Edits to a minibinder against an Hsp20/alpha crystallin family protein

The target was an Hsp20/alpha crystallin family protein from Candidatus Bathyarchaeota archaeon, and the binder was a 92-residue minibinder.

Target sequence: MERKERKSIFERMEERLREMEEAIRAYMPVGWDESSSSIEPLHNVLLKSDEVVVTIDLPYVDLNRIEVRAIEDDRIEVLARTKQTICLGNFGLKHRSGEFTCYHTVIRIPAPVDRRKLTYKLKKGILEIHLPRV

Starting design, the first baseline: MTKEEQYDEIERILLNAGFTPEKRDKKKELVKKLAKELIEIFKEVKKENPDISNADIAEYIDNRMAPYDDIMFLVKRQMRKEGFFGFDGLEN

Every structure and outcome below was computed by a model that predicts binding from the interface it builds; nothing was measured.

1. The first trial made one edit, Met65 to Phe, in the binder's third helix. The model had no trustworthy placement for the starting design, so what Met65 touched could not be said. The edit was predicted to be harmless, neither helping nor hurting, and the baseline stayed as it was. Phe65 had no reliable contacts either. Both side chains are large and nonpolar, which may be why little changed.

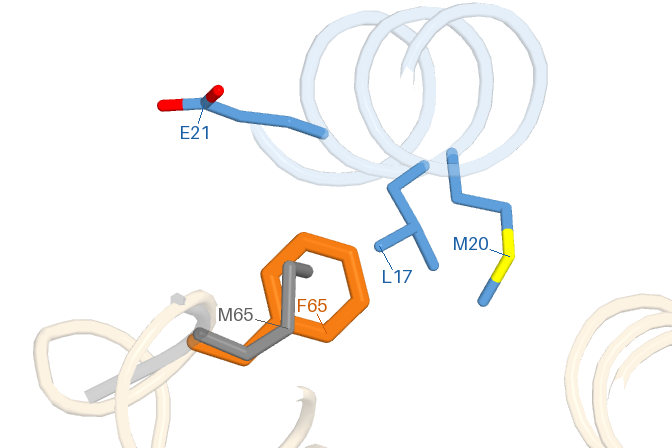
Met65 to Phe, with the old side chain in gray, the new one in orange and target residues Leu17, Met20 and Glu21 in blue; the old binder is laid onto the new pose. The close-ups each come from a single predicted structure, whose polar contacts are dashed; the text goes by what most predictions agree on, which may be fewer bonds.

2. Two edits were made together: Ile13 to Lys in the first helix and Glu44 to Leu in the second. One put a positive charge in place of a greasy side chain, and the other did away with a negative charge. Neither old residue had a dependable contact in the baseline. Predicted binding was about level, and the baseline was kept. With the pose still uncertain, the contacts could not show whether the two edits were each neutral or offset one another.

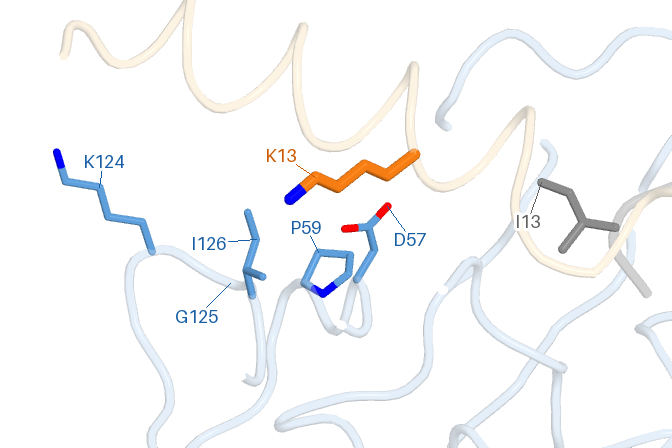
Ile13 to Lys near target residues Asp57, Pro59, Lys124, Gly125 and Ile126, with the old binder laid onto the new pose.

3. The edit was Leu14 to Val, a small trim to a nonpolar side chain in the first helix. Leu14 had no contacts that could be trusted. The trial was predicted to leave binding essentially unchanged, so Leu14 remained in the baseline. Val14 is also nonpolar, only shorter, and the model gave no firm picture of its surroundings.

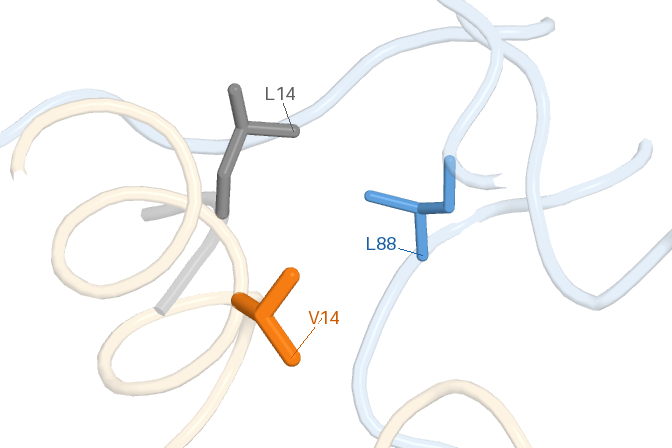
Leu14 to Val beside target residue Leu88, with the old binder laid onto the new pose.

4. Ile10 to Thr, in the first helix, was paired with Asn49 to Gln, in a loop. The first edit brought a hydroxyl group into a nonpolar position; the second lengthened a polar side chain. No contacts were established for either old residue. The pair was predicted to be harmless, and neither edit was carried forward. The new pose was as doubtful as the old, so the result has no structural explanation.

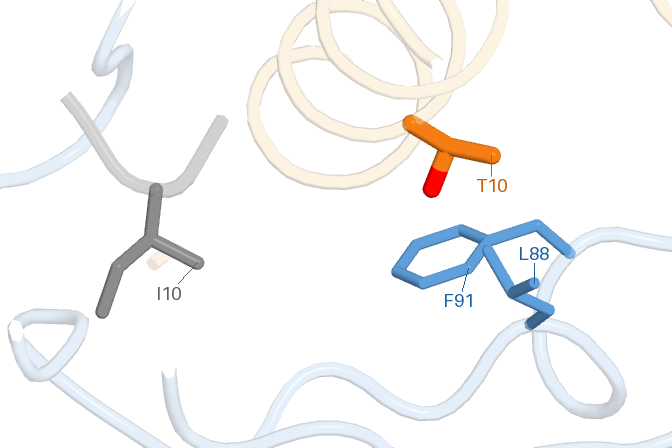
Ile10 to Thr near target residues Leu88 and Phe91, with the old binder laid onto the new pose.

5. The edits were Ala17 to Ser, in the loop after the first helix, and Leu34 to Phe, in the second helix. Ser is slightly larger and more polar than Ala, while Phe is bulkier than Leu and aromatic. What the old residues touched was again unclear. Predicted binding barely moved, and the baseline stood. No reliable contacts appeared for Ser17 or Phe34.

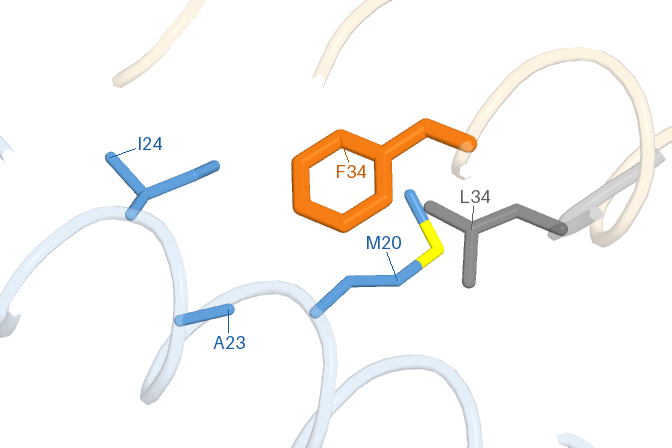
Leu34 to Phe near target residues Met20, Ala23 and Ile24.

6. Gln6 to Phe, near the start of the first helix, was combined with Ala17 to Gln in the loop. This swapped a polar side chain for an aromatic one and a tiny side chain for a long polar one. Neither position had a settled partner on the target. The trial came out about even with the baseline, which was retained. Nothing in the uncertain pose separated the two effects.

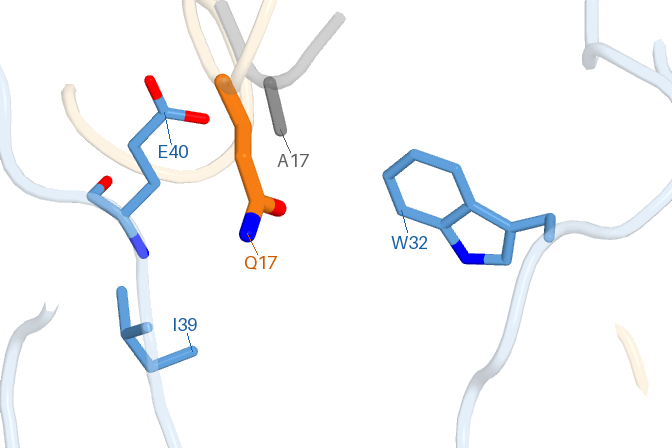
Ala17 to Gln near target residues Trp32, Ile39 and Glu40, with the old binder laid onto the new pose.

7. The single edit was Arg12 to Gln, in the first helix, which removed a positive charge but kept a polar side chain. The contacts of Arg12 could not be read with confidence. The loss of charge was predicted to be harmless, and Arg12 stayed. Gln12 had no dependable contacts to account for this.

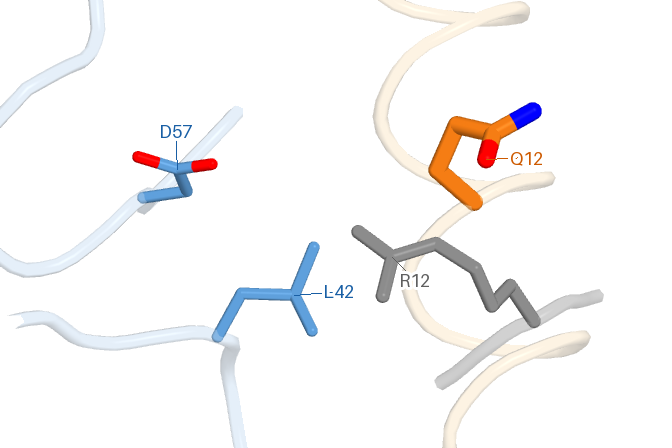
Arg12 to Gln near target residues Leu42 and Asp57.

8. The edit was Tyr7 to Phe, in the first helix. It removed only the hydroxyl group and kept the aromatic ring. As before, the old residue's contacts were unresolved. The model predicted no meaningful change, and the baseline carried on with Tyr7. The ring common to both side chains may explain the similarity, though no trusted contact confirmed it.

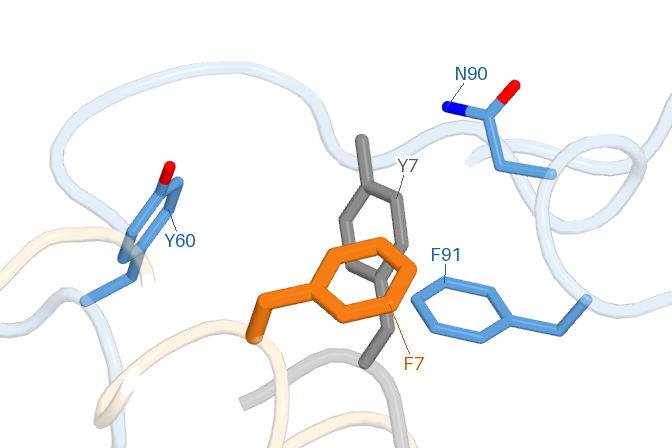
Tyr7 to Phe near target residues Tyr60, Asn90 and Phe91.

9. Gln6 to Glu and Met65 to Ala were tried together. The first added a negative charge in the first helix; the second cut a long nonpolar side chain in the third helix down to a methyl group. Neither old residue had a well-defined contact. The pair was predicted to be harmless, and the baseline was unchanged. The new contacts were equally undefined.

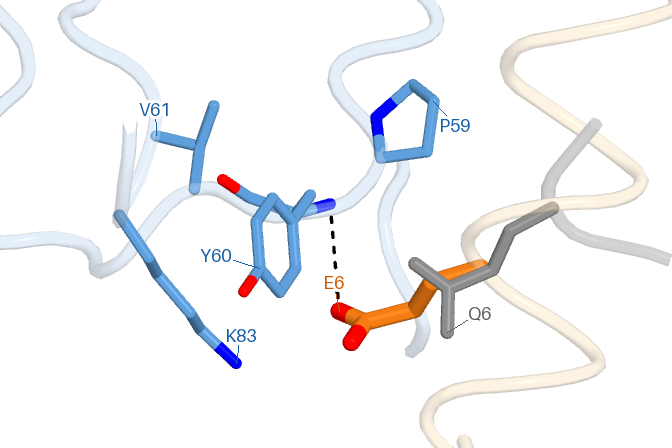
Gln6 to Glu near target residues Pro59, Tyr60, Val61 and Lys83.

10. The edits were Ile13 to Val, in the first helix, and Phe19 to Ile, in the loop after it. Both kept a nonpolar side chain, but the second gave up an aromatic ring. The old contacts were uncertain. Binding was predicted to hold steady, and neither edit entered the baseline. The retained nonpolar character is a possible reason, but the pose could not support it.

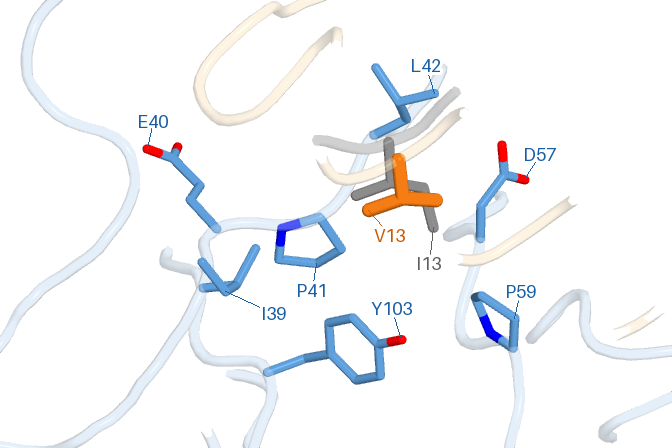
Ile13 to Val near target residues Ile39, Glu40, Pro41, Leu42, Asp57, Pro59 and Tyr103.

11. The edit was Glu9 to Leu, in the first helix, replacing a negatively charged side chain with a nonpolar one. No reliable contact was known for Glu9. This edit was predicted to strengthen binding, a plain gain, and it was carried forward into a new baseline. Leu9 now lay against the target's Asp57 and Pro59. The likely reason is that a negative charge close to Asp57 was removed, while a nonpolar side chain suits Pro59.

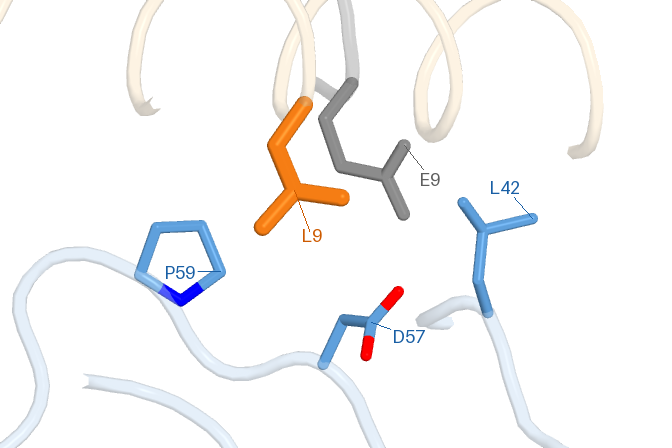
Glu9 to Leu beside target residues Leu42, Asp57 and Pro59.

12. Gln6 to Glu returned, now on the Leu9 baseline and together with Asp62 to Tyr in the third helix. Gln6 had rested against the target's Tyr60, while Asp62 had no steady contact. The pair was predicted to weaken binding, and the baseline was kept. The model lost its confident placement, so no new contacts could be read, and the harm cannot be assigned to either edit.

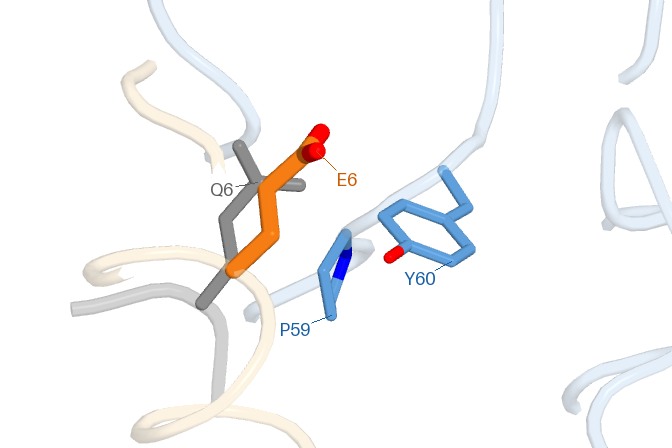
Gln6 to Glu near target residues Pro59 and Tyr60.

13. Asp62 to Tyr was tried again, this time with Glu91 to Asp in the loop near the binder's end. Neither old residue had a steady contact with the target. Binding was predicted to be weaker, and both edits were dropped. Tyr62 and Asp91 made no steady contacts, although the binder's Met65 gained one with the target's Glu21. These contacts do not explain the loss.

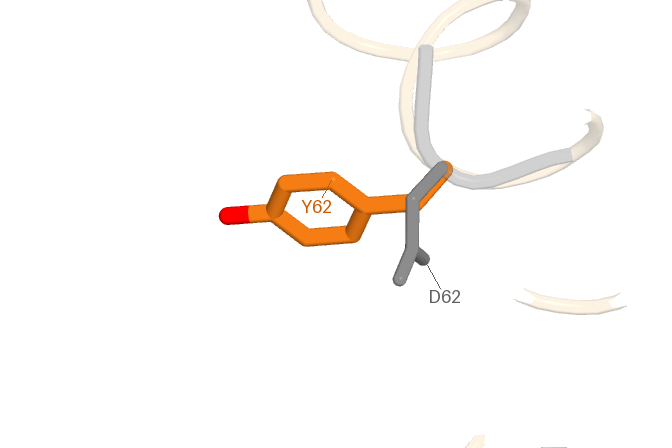
Asp62 to Tyr, with the old binder laid onto the new pose; no target residue is close enough to be drawn.

14. Asp62 to Tyr was next paired with Phe19 to Gln, in the loop after the first helix. Phe19 had been pressed against the target's Pro29, Trp32, Leu88, Leu93 and Arg96; Asp62 still had no steady contact. Together the edits were predicted to be very helpful, a large gain, and both were carried forward. The binder shifted on the target. Gln19 now lay against Tyr27, and Tyr62 made only slight contact with Gly92. Elsewhere, Met1 and Leu9 reached Tyr60, while Gln6 moved from Tyr60 to Phe91. Leu9 lost Asp57, and Ile10 lost Pro59. The shorter, polar Gln may have allowed the new placement, but no trial isolated it from Tyr62.

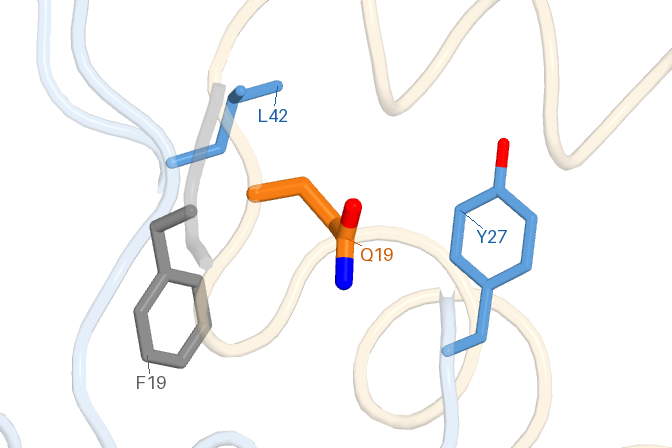
Phe19 to Gln near target residues Tyr27 and Leu42, with the old binder laid onto the new pose.

15. The edit was Phe73 to Trp, in the fourth helix. Phe73 sat against the target's Leu93. The larger aromatic side chain was predicted to be harmless, with binding about the same, and Phe73 stayed in the baseline. Trp73 kept Leu93 and added a hydrogen bond to the backbone of Phe91, while the binder's Asp70 lost its packing against Arg96. That gain and loss may roughly have cancelled.

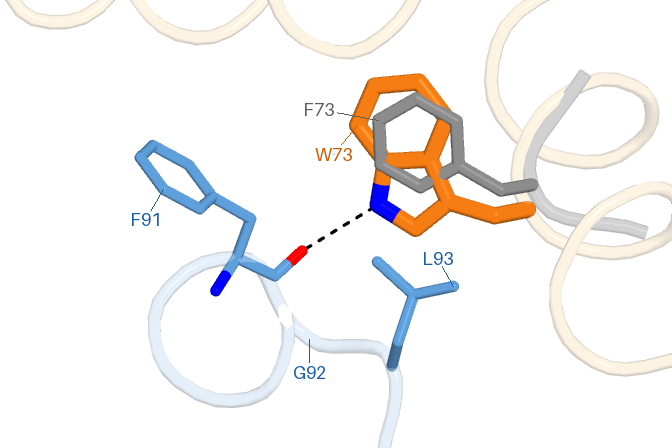
Phe73 to Trp near target residues Phe91, Gly92 and Leu93.

16. Asn16 to Val, at the end of the first helix, was combined with Leu30 to Met in the second. Asn16 packed against the target's Leu42 and hydrogen-bonded to Asp57; Leu30 lay against Ala23 and Tyr27. The pair was predicted to be harmful, and the baseline was kept. Val16 held on to Leu42 but lost the hydrogen bond, which its nonpolar side chain cannot make. Met30 exchanged Ala23 for Ile24 and kept Tyr27, and the binder's Arg24 lost Leu42. The missing hydrogen bond is a plausible cause, though the edits were not separated.

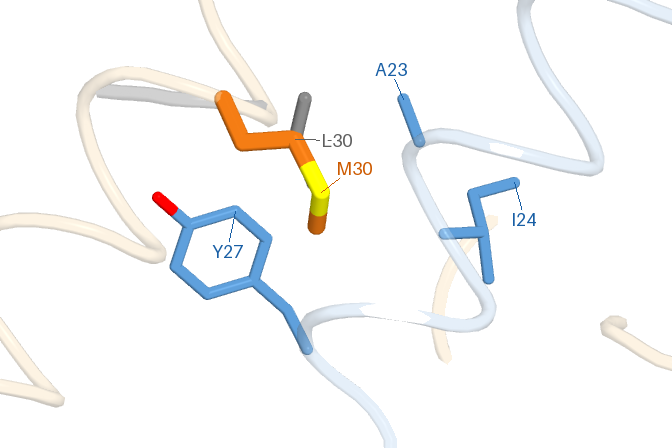
Leu30 to Met near target residues Ala23, Ile24 and Tyr27.

17. The edits were Ile61 to Thr, in the third helix, and Asp69 to Thr, at the start of the fourth. Ile61 had no steady contact. Asp69 packed against the target's Leu93 and His95, and its side chain hydrogen-bonded to the backbone of Lys94, His95 and Arg96. Together the edits were predicted to weaken binding severely, and neither was kept. Thr61 only grazed Met13 and Leu17. Thr69 packed against Leu88, Leu93 and Arg96 and hydrogen-bonded to Arg96, but the backbone bonds were gone. Losing them, along with Asp69's negative charge beside Lys94 and Arg96, probably hurt, but Ile61 to Thr may have contributed.

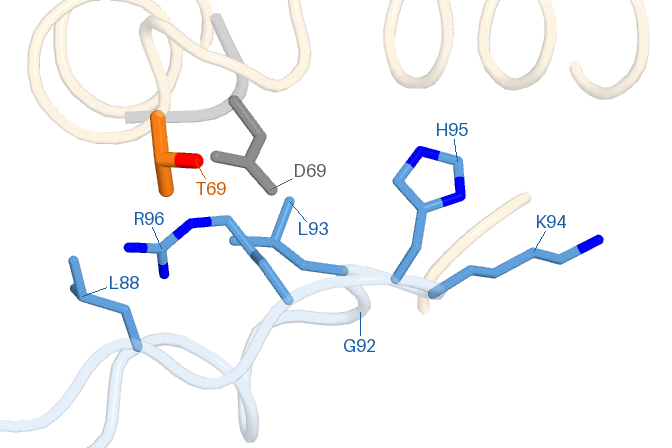
Asp69 to Thr near target residues Leu88, Gly92, Leu93, Lys94, His95 and Arg96.

The best design overall was the one from trial 14, carrying Glu9 to Leu, Phe19 to Gln and Asp62 to Tyr. It was predicted to bind far better than the starting design, with a confident interface.

Final design: MTKEEQYDLIERILLNAGQTPEKRDKKKELVKKLAKELIEIFKEVKKENPDISNADIAEYIYNRMAPYDDIMFLVKRQMRKEGFFGFDGLEN

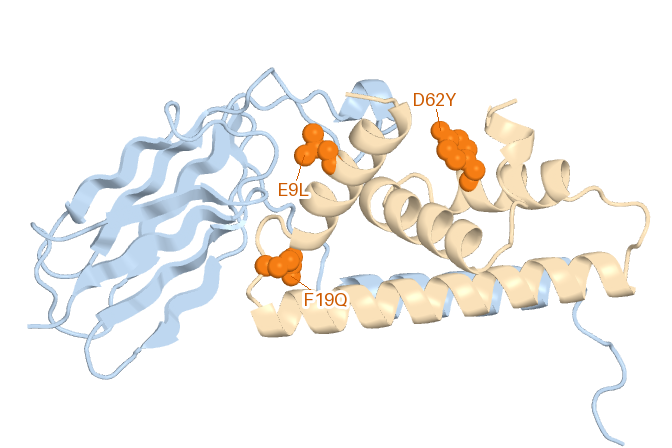
The whole final complex, with the target in pale blue, the binder in pale orange and the side chains that differ from the start as orange spheres.

The predictions favor a binder that matches this target's nonpolar surface and its charges. On the first helix, Leu9, Ile10, Ile13 and Leu14 supply nonpolar side chains to a surface that includes Ile39, Pro59, Tyr60, Ile86, Leu88, Phe91 and Leu93. Beside them, Arg12 pairs with Asp57, and Asn16 hydrogen-bonds to it. On the second helix, Leu30, Leu34, Leu38 and Ile41 cover Met13, Met20, Ala23, Ile24 and Tyr27, while Glu37 and Glu44 pair with Arg16, and Glu48 with Arg12 of the target. Further along, Arg64 pairs with Glu14 and Glu21, and Asp69 and Asp70 meet the stretch from Lys94 to Arg96.

The clearest lesson is to avoid a negative charge at position 9, since Glu9 to Leu helped on its own. Gln19 looks better than Phe19, but it was tested only alongside Tyr62, which was also present in two weaker designs. Keeping Asn16 and Asp69 is advisable, with the same caution about paired edits. The neutral results at positions 6, 10, 12, 13, 14, 34 and 44 came before the model had a confident pose, so they do not show that those positions tolerate any side chain.